Biochemist: The target is a YokU family protein from Bacillaceae.

Its sequence: MNCMWCENNQIKEAKKDCYWILPDGLSSVQILQVPALSCKNCGLYLTDEMNHEIDFALYTRNLPTRKKEILYEELINAPYKATF

The starting minibinder: SKVARFFREIDNDVPDKRLSHLVKNFSRDELREAIRSIEASTRSGLPPPAQKQMMSPETLERILAFLKRRLN

Predicted starting complex, target first:
Amino acid sequence: MNCMWCENNQIKEAKKDCYWILPDGLSSVQILQVPALSCKNCGLYLTDEMNHEIDFALYTRNLPTRKKEILYEELINAPYKATF
Amino acid sequence: SKVARFFREIDNDVPDKRLSHLVKNFSRDELREAIRSIEASTRSGLPPPAQKQMMSPETLERILAFLKRRLN
């Protein structure tokens, strides 16, 4: 597997904690243990598909209101909003 | 846009090598646009519109310095 940025072929699967800006553009949530790729040149990064999945989940899922952090698995398994 | 993708892809830990790849095909106008967006964000306190991950002021200053060096 090659790095999507530098094409280095030494890419490993990893986990990353991310501070993601919420859809309102003003606040953020910490998302824990997000699946990521590790490149020795480019650091930890998320694929385009992963970035989209997180944005889509934050937009469409009904998340606990006062929670400032959430596990990635909790985010992608949260129920959908009633009116989406 | 290339500038919107740039802001979607950066995070607090982005190393300079990834920044180099992200801006590899930027025109001078695109570099200026990215610089202006970071400067406007600093003045307003709001992240640039396409930015997905929160970054510290220190990281934003590092990215800004990198972009300005690339422009020159």
């Amino acid at each position: 597997m090659n790095c999507m940025w530098c094409e280095n072929n030494q890419i490993k699967e990893a986990k990353k904690d991310c501070y993601w800006i919420l859809p309102d553009g003003l606040s953020s949530v910490q998302i824990l243990q997000v699946p990521a790729l590790s490149c020795k040149n480019c650091g930890l990064y998320l694929t385009d598909e992963m970035n989209h999945e997180i944005d889509f989940a934050l937009y469409t899922r009904n998340l606990p209101t006062r929670k400032k952090e959430i596990l990635y698995e909790e985010l992608i398994n949260a129920p959908y909003k009633a009116t989406f | 846009s290339k500038v919107a993708r740039f802001f979607r892809e950066i995070d607090n830990d982005v190393p300079d090598k990834r920044l180099s790849h992200l801006v590899k095909n930027f025109s001078r106008d695109e570099l200026r646009e990215a610089i202006r967006s970071i400067e406007a964000s600093t003045r307003s306190g709001l992240p640039p519109p396409a930015q997905k991950q929160m970054m510290s002021p220190e990281t934003l200053e590092r990215i800004l310095a990198f972009l300005k060096r690339r422009l020159n």

Structural biologist: All structures and changes in binding discussed here are predictions, not measurements.

Biochemist: How does the binder fare with Leu22 to Met and Met54 to Val?

Structural biologist: It is predicted to bind far better and becomes the current lead. In helix 2, Met22 rests against target Trp5, as leucine did. In the loop, Val54 keeps the backbone hydrogen bond to target Tyr19 and packs against that residue instead of Ile21 and Ser28. Valine's preference for extended backbones may suit pairing with this target strand, but either substitution could be responsible.

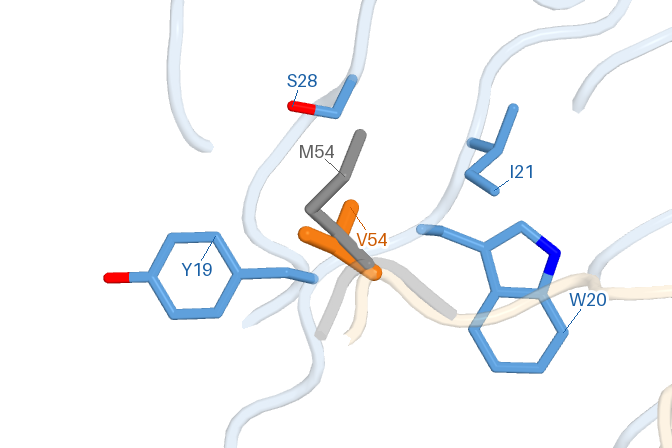
Met54 to Val beside target Tyr19, Ile21 and Ser28, with the old side chain gray, the new one orange and target residues blue. Dashes in these pictures mark polar contacts in a single prediction; a bond that most other predictions lack is treated as absent in the text.

Biochemist: What about Arg18 to Ser with Lys52 to Ile?

Structural biologist: The calculation strongly disfavors them. Arg18, in helix 2, lay against target Trp5, Cys42 and Tyr45, while loop residue Lys52 formed a salt bridge with target Asp55. The variant cannot be placed reliably, so its contacts are unknown.

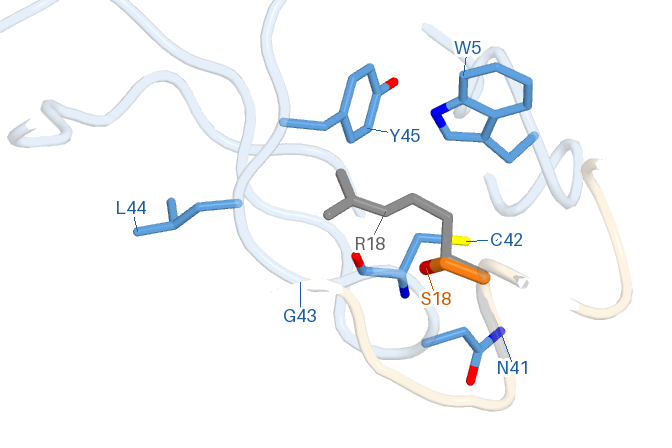
Arg18 to Ser, overlaid on the earlier pose, near target Trp5, Cys42 and Tyr45.

Biochemist: And Glu9 to Phe with Met55 to Val?

Structural biologist: Predicted binding improves, and both carry forward. Glu9, in helix 1, held a negative charge near target Asp48. Phenylalanine removes that likely repulsion and spreads over target Met4, Trp5, Thr47 and Asp48. Binder position 55 makes no lasting contact either way, so position 9 is the likelier cause.

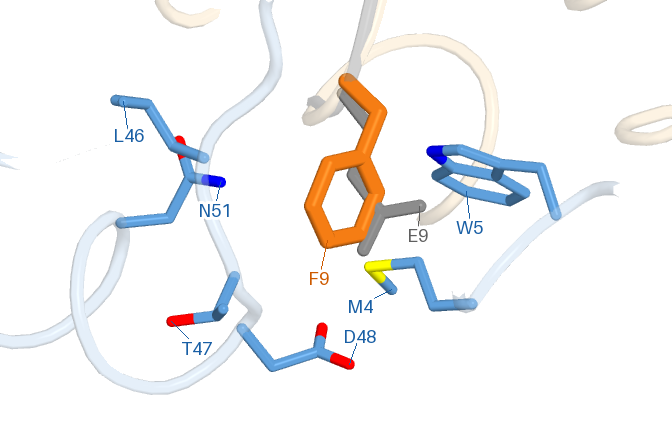
Glu9 to Phe among target Met4, Trp5, Thr47 and Asp48.

Biochemist: What happens with Arg18 to Ser and Val54 to Tyr?

Structural biologist: This variant is predicted to bind far worse. Ser18 keeps a hydrogen bond to the target's Cys42 backbone, but loses the one to Leu44 and the packing against Trp5 and Cys42. Tyr54 retains only the backbone bond to target Tyr19, so both sites give up packing.

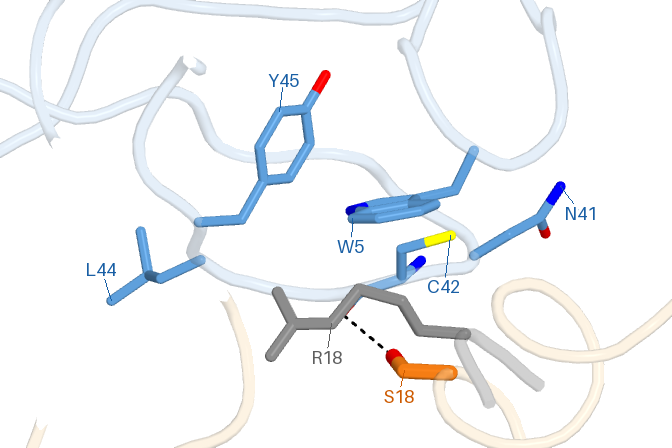
Arg18 to Ser beside target Trp5, Cys42 and Leu44.

Biochemist: How about His21 to Trp with Pro47 to Asn?

Structural biologist: The pair is disfavored. In helix 2, Trp21 still meets target Trp5 and Cys6, and in the loop Asn47 still meets target Ile21. The contacts don't explain the decline.

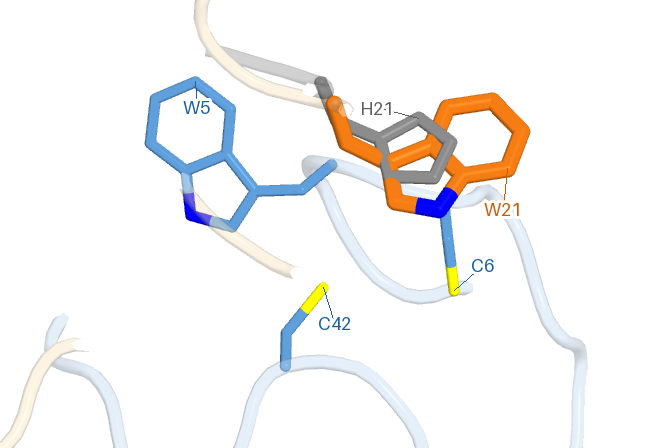
His21 to Trp next to target Trp5 and Cys6.

Biochemist: What of Lys17 to Ser, Gln51 to Thr and Val54 to Ile?

Structural biologist: Predicted binding is essentially unchanged, so the current lead stays. Ser17 trades packing against target Asn41 for a hydrogen bond to its backbone. Thr51 only grazes target Ile21, while Ile54 adds contact with Ile21 and Ser28. Gains and losses may cancel.

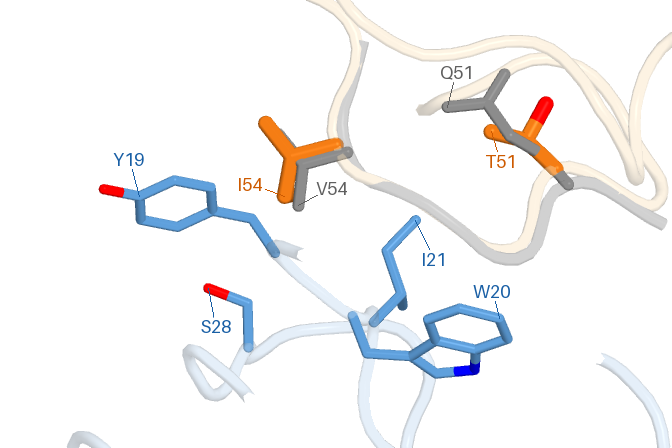
Val54 to Ile and Gln51 to Thr near target Tyr19, Ile21 and Ser28.

Biochemist: And Arg18 to Met with Val54 to Met?

Structural biologist: They are predicted to bind worse. Met18 covers target Trp5, Cys42, Gly43 and Tyr45, but its side chain cannot donate arginine's hydrogen bonds. Met54 shifts its packing from target Tyr19 back to Ile21 and Ser28, which may also cost something.

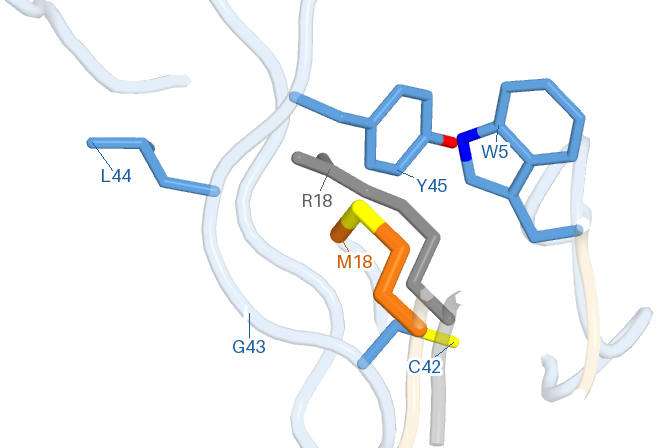
Arg18 to Met against target Trp5, Cys42, Gly43 and Tyr45.

Biochemist: How does the round with Arg5 to Asn, Gln53 to Ile and Val54 to Ile go?

Structural biologist: The calculation disfavors it. In helix 1, Asn5 loses the salt bridge to target Asp48, and in the loop Ile53 keeps target Trp20 but leaves Cys18. Ile54 already appeared in a neutral round, so suspicion falls on the other two.

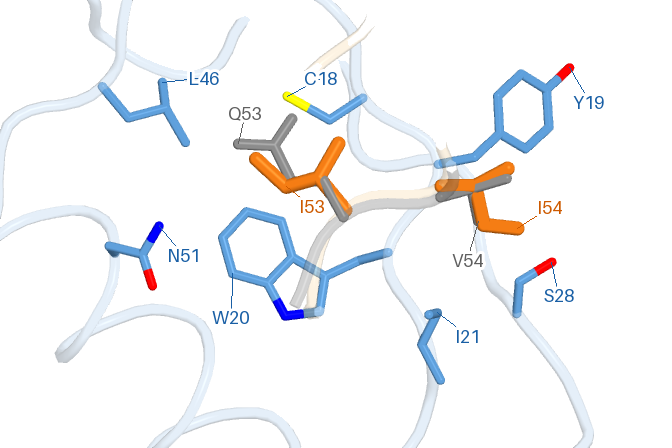
Gln53 to Ile and Val54 to Ile along target Cys18, Tyr19 and Trp20.

Biochemist: What do Phe9 to Trp and Gln51 to Val do?

Structural biologist: They weaken predicted binding. Trp9 extends to target Leu46 and Asn51, while Val51 nearly loses target Ile21. The bulkier ring may fit less well, or the loop's loss may outweigh the added contact.

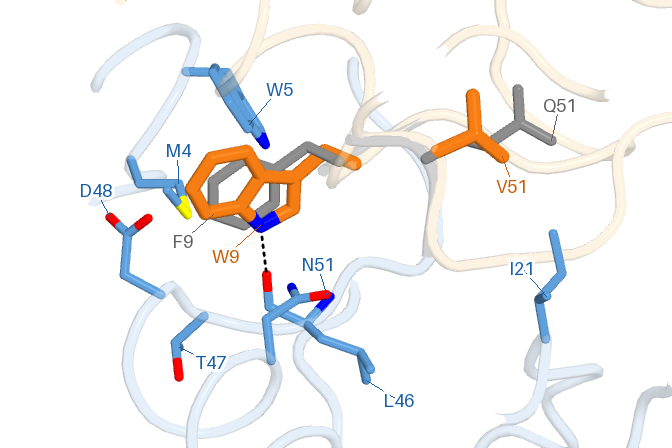
Phe9 to Trp and Gln51 to Val with target Trp5, Ile21, Leu46 and Asn51.

Biochemist: And Arg8 to His, Arg18 to Lys and Gln53 to Met?

Structural biologist: That combination is disfavored. His8 gains a backbone hydrogen bond to target Asn51, and Met53 keeps glutamine's partners. Lys18 preserves charge and packing but loses the bonds to the target's Cys42 and Leu44 backbone, suggesting that a positive charge cannot replace arginine's branched donor group.

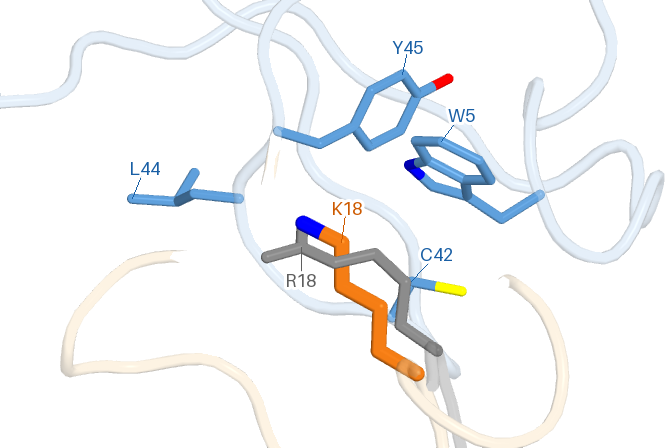
Arg18 to Lys beside target Trp5, Cys42 and Leu44.

Biochemist: What about Arg18 to Asp with Met22 to His?

Structural biologist: The design is predicted to bind much worse. Asp18 retains only packing against target Cys42, and binder Pro15, Lys17 and His21 each lose a contact. His22 adds a hydrogen bond to the target's Cys42 backbone, apparently too little to compensate.

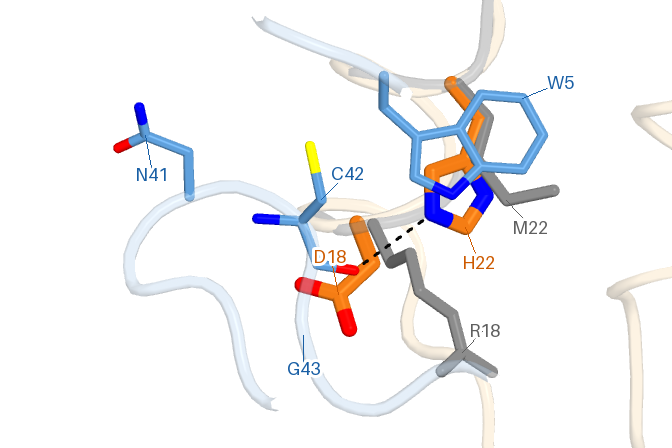
Arg18 to Asp and Met22 to His near target Trp5 and Cys42, with the old binder overlaid on the new pose.

Biochemist: How do Met22 to Ile and Gln53 to Ile compare?

Structural biologist: They are disfavored relative to the current lead. Ile22 still touches target Trp5, whereas Ile53 again loses target Cys18. Both rounds containing Ile53 decline, which implicates it without isolating it.

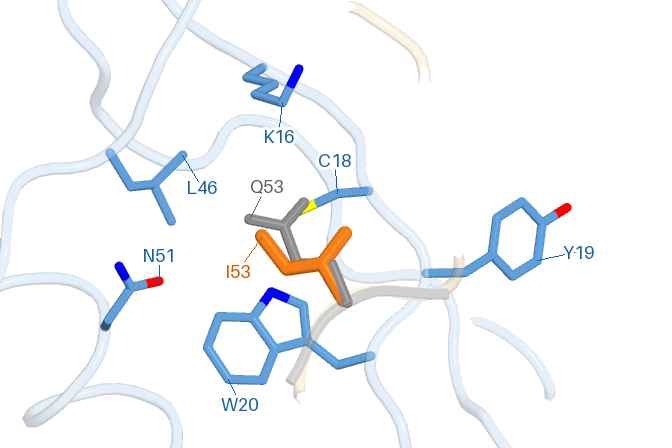
Gln53 to Ile near target Cys18 and Trp20.

Biochemist: And Arg5 to Asp with Asp11 to Ala?

Structural biologist: The calculation is about neutral, and neither is kept. Salt bridges from these positions to target Asp48 and Lys16 disappear. Binder Arg8 takes over at Asp48 and binder Asp13 still pairs with Lys16, which may cushion the losses.

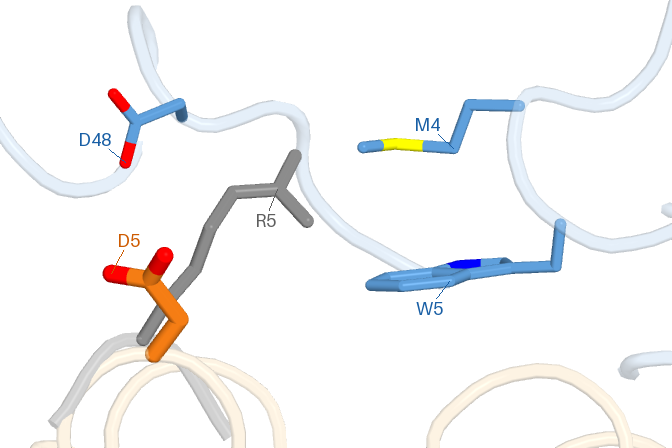
Arg5 to Asp near target Trp5 and Asp48.

Biochemist: What comes of Phe9 to His, His21 to Phe and Lys52 to Met?

Structural biologist: This design is predicted to bind better and becomes the current lead. His9 keeps a ring against target Trp5 while adding hydrogen bonds to Asp48, Asn51 and the Leu46 backbone. Phe21 retains target Trp5 and Cys6. Met52 gives up the salt bridge to target Asp55 but packs against Trp20, Asn51 and Asp55. Histidine's fit to a partly polar patch is a plausible cause, though the three act together.

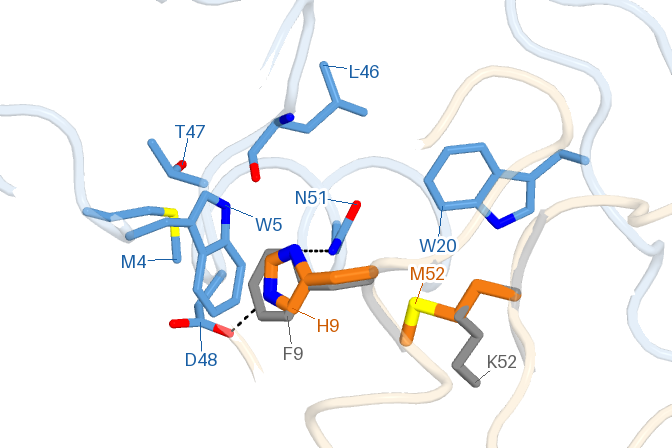
Phe9 to His and Lys52 to Met among target Trp5, Trp20, Asp48 and Asn51.

Biochemist: What about Arg18 to Ile with Met22 to Trp?

Structural biologist: They are heavily disfavored, and no dependable pose emerges. Both original residues leaned on target Trp5. Lost hydrogen bonds and crowding there are possible reasons, but remain conjecture.

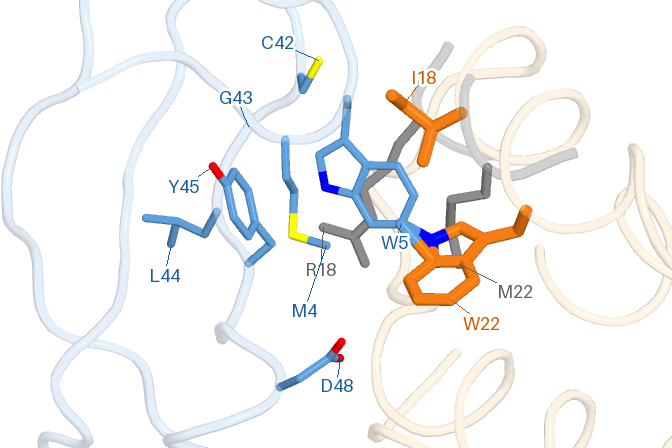
Arg18 to Ile and Met22 to Trp around target Trp5, Cys42 and Leu44.

Biochemist: And His9 to Lys with Met52 to Phe?

Structural biologist: The pair is predicted to bind worse. Lys9 forms a salt bridge with target Asp48 and bonds to the Leu46 and Thr47 backbone, but lacks the ring and the hydrogen bond to Asn51. Phe52 keeps methionine's contacts, although its bulk could also matter.

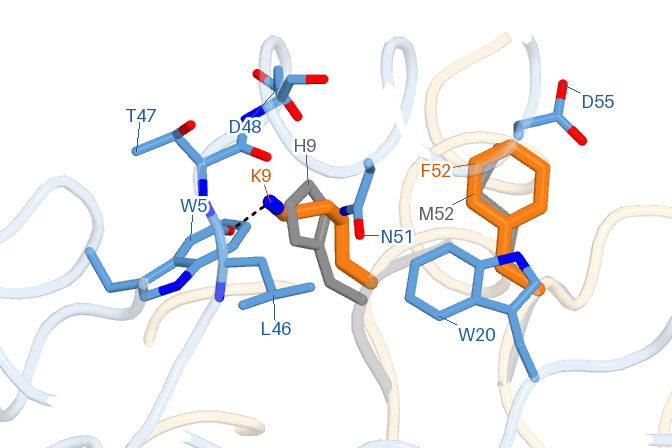
His9 to Lys and Met52 to Phe with target Trp20, Asp48 and Asn51.

Biochemist: Which design ranks best overall?

Structural biologist: The one carrying His9, Phe21, Met22, Met52, Val54 and Val55. It is predicted to bind far better than the start, with a confidently modelled interface.

Its sequence: SKVARFFRHIDNDVPDKRLSFMVKNFSRDELREAIRSIEASTRSGLPPPAQMQVVSPETLERILAFLKRRLN

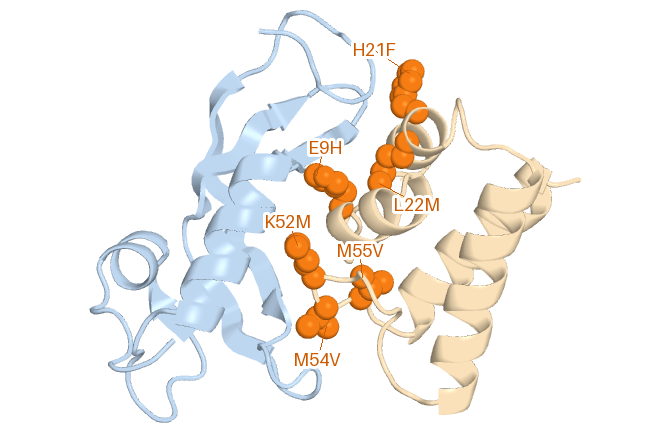
The final complex, with the target pale blue, the binder pale orange and side chains that differ from the start as orange spheres.

Biochemist: So what does this target want from a binder?

Structural biologist: The predictions favor surrounding target Trp5 with binder positions 9, 18, 21 and 22. Arg18, which combines packing with hydrogen bonds to the target backbone, has the strongest support: every variant replacing it declines, less severely with long, flexible Met or Lys. Position 9 appears to suit a modest ring, especially one that can hydrogen-bond, rather than an acid beside target Asp48. Phe21 and Met22 complete that patch.

Along the target's Cys18 to Ile21 strand, the favored binder pairs backbones through Met52 and compact Val54, with Gln53 reaching Cys18 and Trp20. The salt bridges from binder positions 5, 11 and 52 look negotiable. The predictions argue against Ile53, Tyr54 and tryptophan at 9, 21 or 22, though all these preferences are inferred from substitutions made in combination.